# Shaping a minibinder against a grass alpha/beta hydrolase domain

The target is an alpha/beta hydrolase fold-3 domain-containing protein from the grass family, Poaceae: MRAGAELGMLPHGAKISGGILLVHPYFLGHGKVPSEDRDPVMAENVVKMWRVVRPGTTGVDDPWINPLVAGAPSMEALACGRVLMCLAETDVCRNRGRAYCEGLRASGWAGEVEVLEVAGQGHCFHLGNFACDDAVRQDEVISRFLNLSKIYAAALRS

The starting binder has 64 residues: SIMLLGRSLKQEGDKFYLYTLFLKDGKPYLAVIEYGSDDNAKTVRRRFFDKDDNEVSPSKIKQN

Predicted structure:
């Protein structure tokens, strides 16, 4: 069975013991942001994707799509201790991902947020160009995050 | 262009497997990325599969 983000706020995130891994997540929100204004075709495609994978969604009023929306669950109460957010500078989703992390940090949440933003790369560059230095660095950061979570999980079970 | 459809993470022993379902040029693919027990990206392995579960070359995922 594929592990979804059972307590995560995003369908494209991956939850691990004590943490959440977000790699180029497809967040949306109210208003305008530069990353979406620069690529309106891709911004519309993200909206269309959400209608396919989450039928009946209320769009930017849906906390799964827009975790910063008014009435969403408090970010301070997020039930994990660590978040890794991977972003690409020219990605349509970049600014909304940054806003999530800024909101989480400002909320008084007790955990740690790590952000890796890769300059000069676009959405999901690592899937096709996995041997480039940027993709190798992203893999190192992800690997470290996952392996630290094993240490925390083992300590909790003992 | 690539459009993400979903992700799942599975831990088996010391390793993690990140499954990514995505569309490339309208066609669905599954990426399986294996993260090993160290922090070394050189041990990261990745395999790609089409809709019929046939393994495809990573070059098929590259654009242009």
């Amino acid at each position: 069975m594929r592990a979804g983000a059972e307590l995560g706020m995003l369908p494209h995130g991956a939850k691990i013991s004590g943490g959440i891994l977000l790699v180029h997540p497809y967040f949306l929100g109210h208003g305008k942001v530069p990353s979406e204004d620069r690529d309106p075709v891709m911004a519309e495609n993200v909206v269309k994707m959400w209608r396919v994978v989450r039928p009946g969604t209320t769009g930017v009023d849906d906390p799964w799509i827009n975790p910063l929306v008014a009435g969403a669950p408090s970010m301070e109460a997020l039930a994990c201790g660590r978040v890794l957010m991977c972003l690409a500078e020219t990605d349509v989703c970049r600014n909304r991902g940054r806003a999530y992390c800024e909101g989480l940090r400002a909320s008084g949440w007790a955990g740690e947020v790590e952000v890796l933003e890769v300059a000069g790369q676009g959405h999901c560059f690592h899937l096709g160009n996995f041997a480039c230095d940027d993709a190798v660095r992203q893999d190192e950061v992800i690997s470290r995050f996952l392996n630290l979570s094993k240490i925390y999980a083992a300590a909790l079970r003992s | 262009s690539i459009m993400l459809l979903g992700r799942s993470l599975k831990q088996e022993g010391d390793k993690f497997y990140l499954y990514t379902l995505f569309l490339k040029d309208g066609k669905p693919y599954l990426a399986v990325i294996e993260y090993g027990s160290d922090d070394n990206a050189k041990t990261v392995r990745r395999r790609f599969f089409d809709k019929d579960d046939n393994e495809v070359s990573p070059s098929k995922i590259k654009q242009n």

The binder's first strand lies against target Val23, Tyr26, His123 and Cys124. Its later strands and loops meet target Leu127, Phe130 and a helix bearing Asp139, Leu146 and Asn147. All structures and binding outcomes here come from computation, and none is measured in an experiment.

## The first two strands and the loop at target Asn147

Does combining I2V, L5M and Q11G improve predicted binding? No, it makes it worse. Binder Ile2 originally rests against target Cys124 and Leu127, while binder Leu5 and Gln11 only graze the target. The mutant cannot be placed reliably, so no single replacement can be blamed.

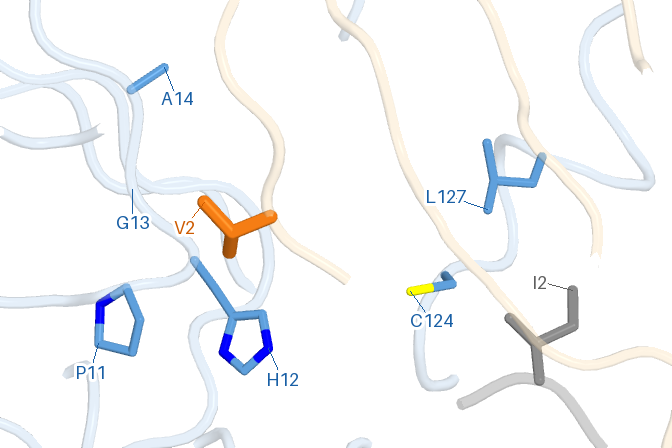
I2V near target Cys124 and Leu127, with the mutant overlaid on the earlier pose, the old side chain gray, the new one orange and target residues blue. Throughout, dashed lines are the polar contacts of just the one model drawn; the text counts only contacts that most of the models share.

Is the F16Y mutant predicted to bind worse than the best design so far? No, they are comparable. Tyrosine keeps the ring against target Leu146 and Lys150 and adds a hydrogen bond to the Leu146 backbone, without apparent benefit. Phenylalanine stays.

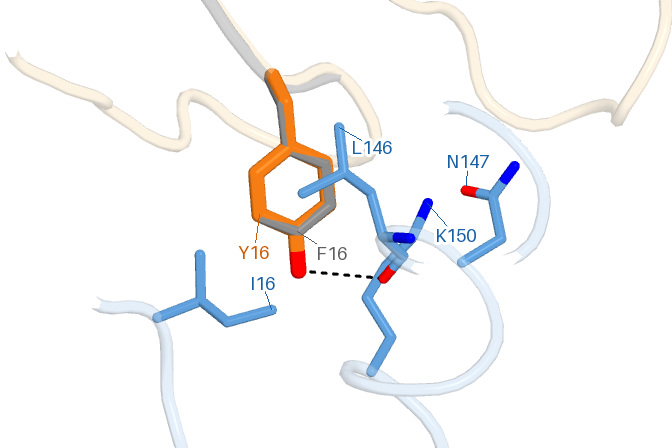
F16Y beside target Leu146 and Lys150.

For predicted binding, is D39A an improvement or a regression? Neither; it performs on par. Binder Asp39 leans on target Arg144 and hydrogen-bonds to target Asn147, whereas alanine only brushes them. The aspartate apparently contributes little overall, and it remains for now.

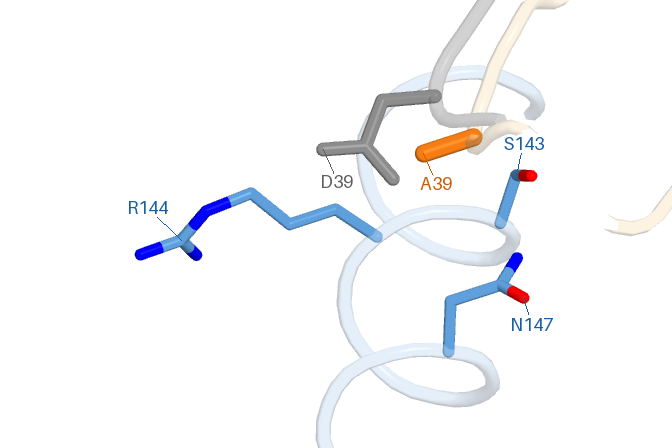
D39A near target Ser143, Arg144 and Asn147.

Could F16R boost affinity? No, it is predicted to reduce it greatly, and no dependable pose emerges. Both phenylalanine and tyrosine cover target Leu146. Arginine probably suits that greasy surface poorly, and it would bring a positive charge near target Lys150.

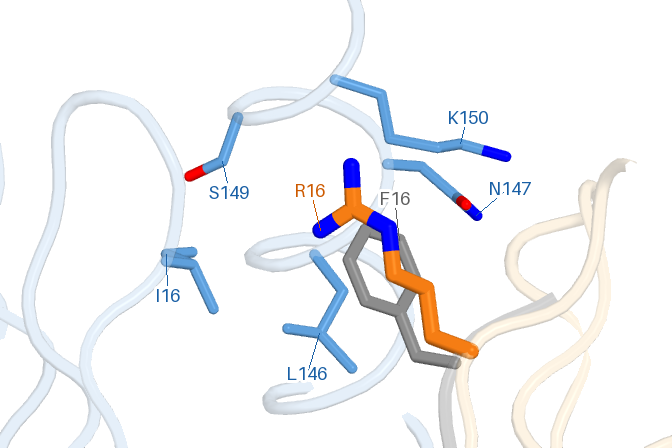
F16R near target Ile16, Leu146 and Lys150.

What is the call on A41S: keep, cut or indifferent? Indifferent; predicted binding is flat. Alanine in this binder loop touches target Val136 and Glu140. Serine gains a hydrogen bond to the glutamate but loses the valine, perhaps an even trade, so alanine stays.

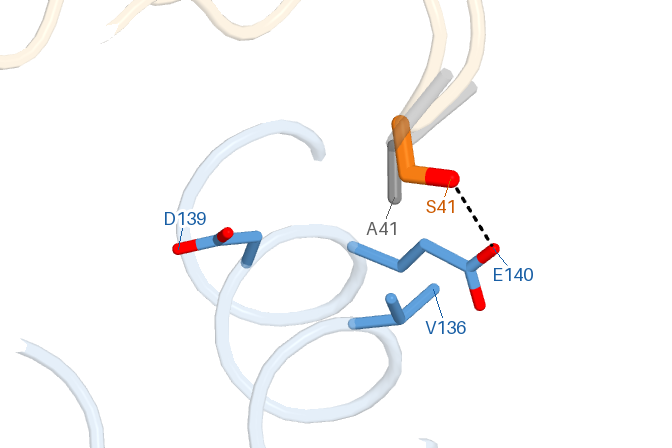
A41S beside target Val136, Asp139 and Glu140.

True or false: D39N changes predicted binding very little. False; it improves, and this mutant becomes the best design so far. Asparagine keeps the aspartate's contacts with target Arg144 and Asn147, while binder Leu9 shifts from target Ala14 to Leu146. These contacts do not clearly explain the gain. A neutral group that still hydrogen-bonds may help, since removing the charge with alanine is not enough.

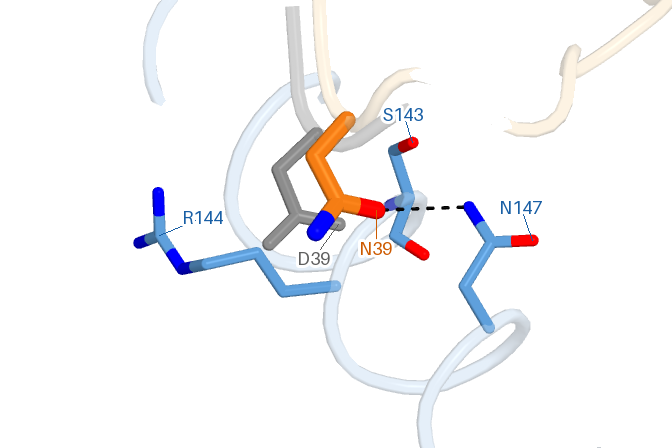
D39N beside target Arg144 and Asn147.

Does L9K improve predicted binding? No, it makes it far worse, leaving no reliable pose. Binder Leu9, on the first strand, nestles against target Ile16 and Leu146. These hydrocarbon side chains probably cannot compensate lysine for the water its charge would lose on burial.

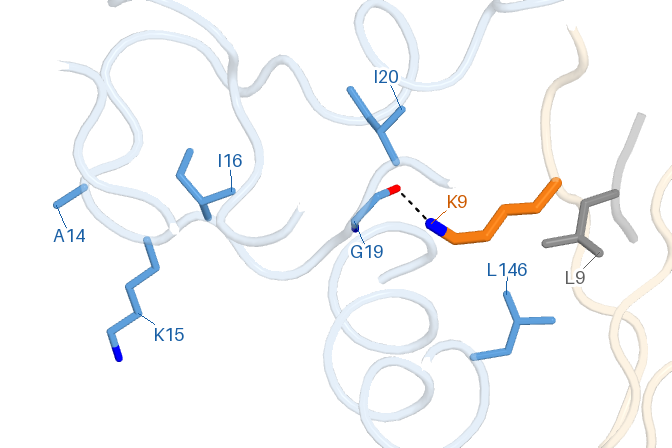
L9K near target Ala14, Ile16 and Leu146.

## Around target Asp139 and the neighboring surfaces

Is the R46F mutant predicted to bind worse than the best design so far? Yes, worse. Binder Arg46, on the fourth strand, lies against target Phe130 and forms a salt bridge with target Asp139. Phenylalanine touches both but offers the carboxylate no polar partner. That likely outweighs a new backbone hydrogen bond between binder Gln63 and target Gly128.

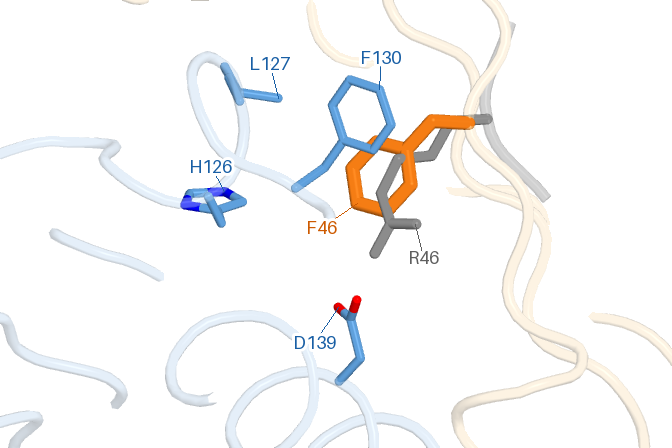
R46F beside target Phe130 and Asp139.

Is R7Q with R46Y a predicted improvement or a regression? An improvement, and both replacements carry forward. Binder Tyr46 sits against target Phe130 and hydrogen-bonds to target Asp139, supplying the polar partner that phenylalanine lacks. Binder Gln7 retains arginine's hydrogen bond to the target Val23 backbone, and binder Leu18 gains contact with target Leu21. Neither replacement is tested alone, so the credit cannot be divided.

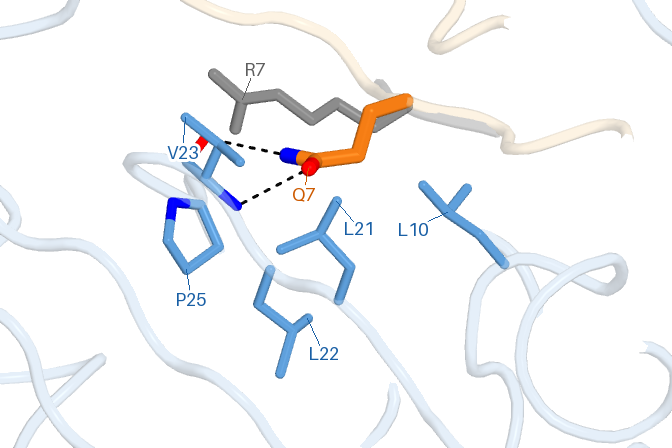
R7Q near target Leu10 and Val23, with the earlier binder overlaid on the new pose.

Could F16L, L21I and I61R together boost affinity? No, they are predicted to reduce it. Binder Leu16 keeps target Leu146 but loses Lys150, and binder position 21 moves from target Met49 to Met9. Binder Arg61 gives up isoleucine's contact with target Leu127. Lost hydrophobic coverage is a plausible cause, though the replacements cannot be separated.

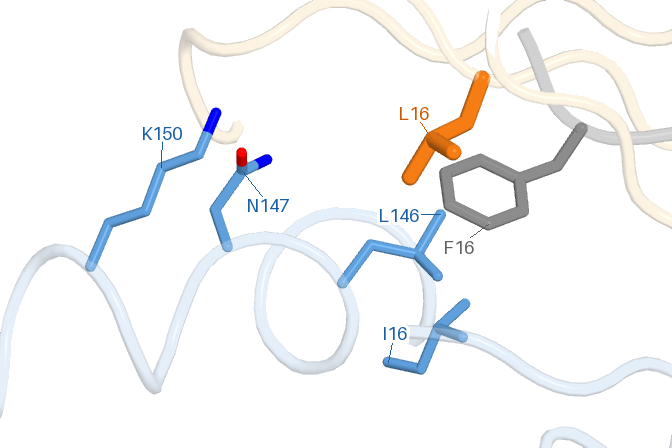
F16L near target Leu146 and Lys150.

Keep, cut or indifferent on K10V with A41K? Indifferent; predicted binding is level, and neither is adopted. Binder position 10 has no lasting target contact with either side chain. Binder Lys41 loses alanine's contacts with target Val136 and Glu140, suggesting that these matter little.

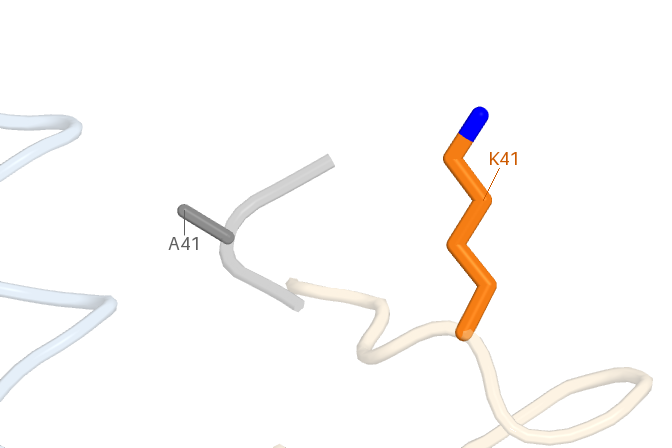
A41K, with the earlier binder overlaid on the new pose and no target residue close enough to draw.

True or false: S37P changes predicted binding very little. True, and serine stays for now. Proline restricts backbone motion, but both residues merely skim target Asn147 and Lys150 from this binder loop, so there seems little contact to gain or lose.

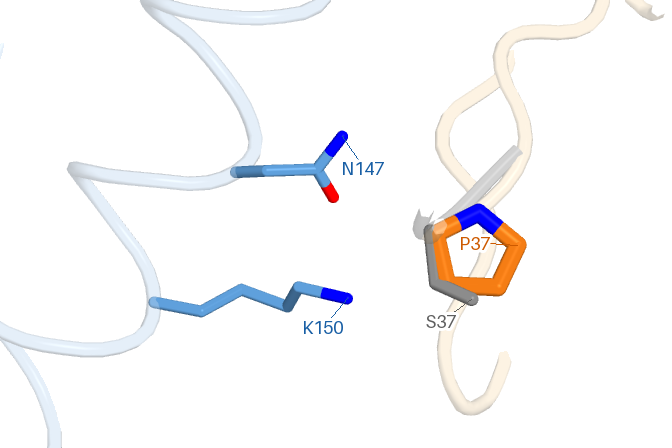
S37P near target Asn147 and Lys150, with the earlier binder overlaid on the new pose.

## The first strand and the edges of the interface

Does combining L4N, S37P and T43N improve predicted binding? Yes, and all three enter the best design so far. Binder Leu4 rests on target Pro25. Asparagine instead touches target Cys124 and hydrogen-bonds to the backbones of target Val23 and His24, while keeping the main-chain bond to target His123. Binder Pro37 is neutral alone and position 43 makes no stable contact, so Asn4 is the likeliest contributor, though it is not tested separately.

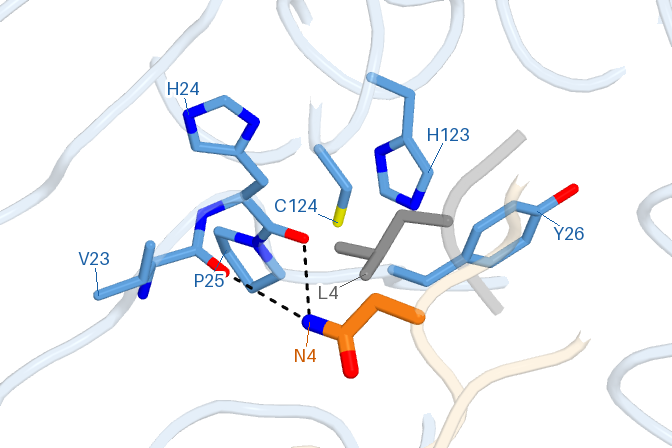
L4N among target Val23, His24, Pro25, His123 and Cys124.

Is the mutant with L5A, S8Q and P37A predicted to bind worse? No, it is comparable, and the design stays unchanged. Binder Ala5 gives up leucine's close contact with target Met49 and its backbone bond to target Trp50. Binder Gln8 repeats serine's contacts with target Leu7 and Met9, and position 37 stays peripheral. The contacts do not explain why the loss is tolerated.

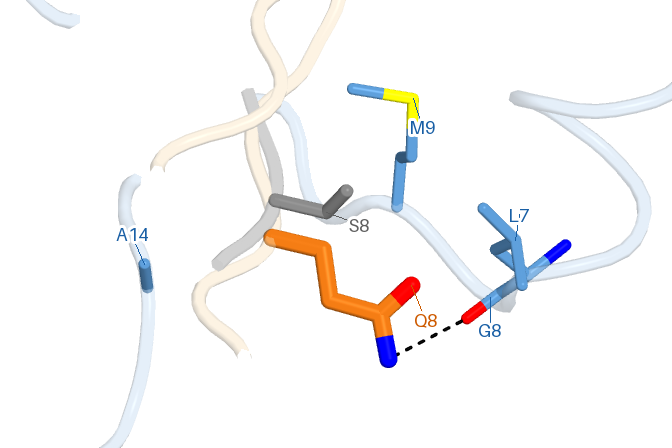
S8Q beside target Leu7 and Met9.

Is L5H with L30M a predicted improvement or a regression? Neither, so both leucines remain. Binder His5 leaves target Met49 and Trp50 and only grazes Tyr26. On the third strand, binder Met30 settles against target Leu7, where leucine makes only glancing target contacts. Binder Asp53 also gains a salt bridge to target Arg2, so gains may offset losses.

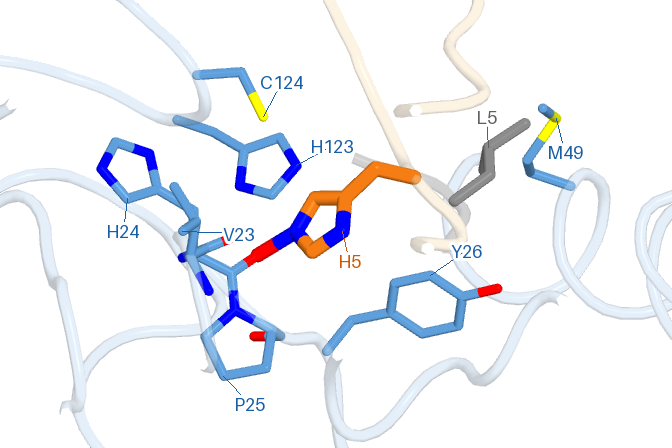
L5H near target Tyr26 and Met49.

Could L18M, D38E and N39L together boost affinity? No, predicted binding stays level, and none is kept. Binder Met18 extends from target Leu21 to Val23, while binder Glu38 retains the backbone bond to target Asn147 but loses the one to Ser143. Binder Leu39 trades asparagine's hydrogen bond for contact with target Ile151, so that bond appears dispensable in this combination.

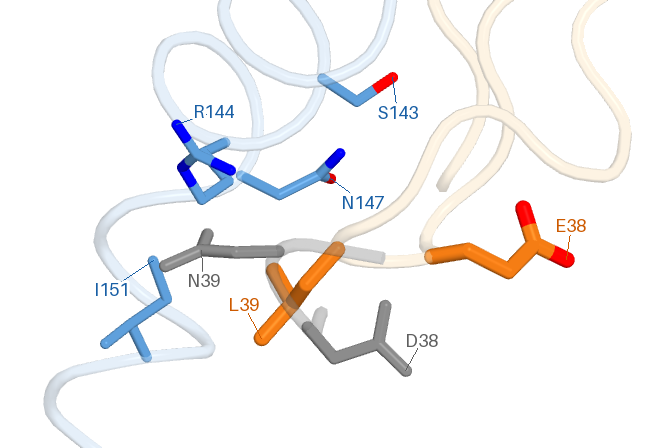
N39L and D38E near target Ser143, Arg144, Asn147 and Ile151.

What is the call on L30E? Indifferent; predicted binding is flat, and leucine stays. Glutamate turns a glancing contact into one with target Arg2, plus a hydrogen bond to the target Ala3 backbone. Such bonds at the chain's end may be little better than bonds to water.

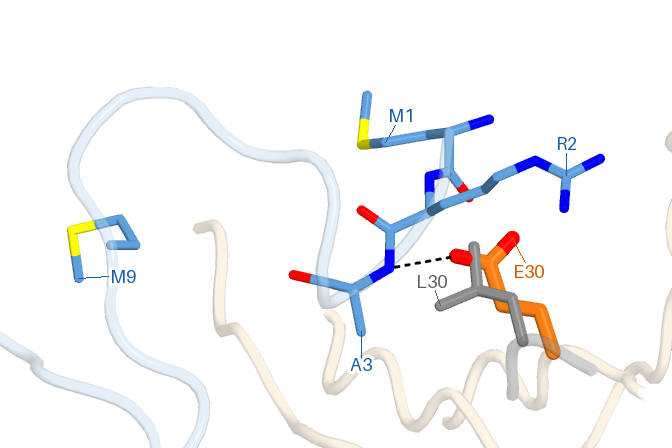
L30E near target Met1, Arg2 and Ala3.

## What the target wants from a binder

The best design overall carries L4N, R7Q, S37P, D39N, T43N and R46Y. It is predicted to bind far better than the start, with a confidently modelled interface: SIMNLGQSLKQEGDKFYLYTLFLKDGKPYLAVIEYGPDNNAKNVRYRFFDKDDNEVSPSKIKQN

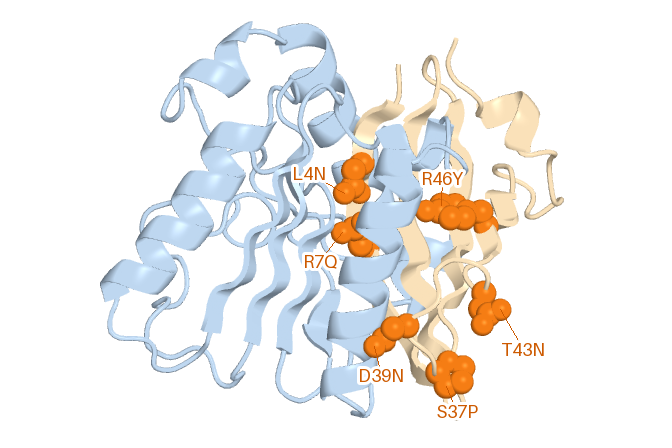
The final complex, with the target pale blue, the binder pale orange and side chains that differ from the start as orange spheres.

The predictions favor hydrophobic cover for target Ile16 and Leu146, with leucine at binder position 9 and an aromatic ring at 16. A positive charge at either position is the clearest thing to avoid. Binder Ile2 and Phe22 cover target Leu127, though neither is tested alone.

Polar groups on the target appear to want matching partners. The favored design offers Asn4 and Gln7 to the target backbone around Val23, and Asn39 to target Asn147. Binder Tyr35 and Tyr46 both hydrogen-bond to target Asp139, and a ring without a hydrogen-bond donor at 46 is disfavored.

Binder positions 5, 10, 30, 37 and 41 look more tolerant, and extra hydrogen bonds at 16, 30 or 41 bring no predicted gain.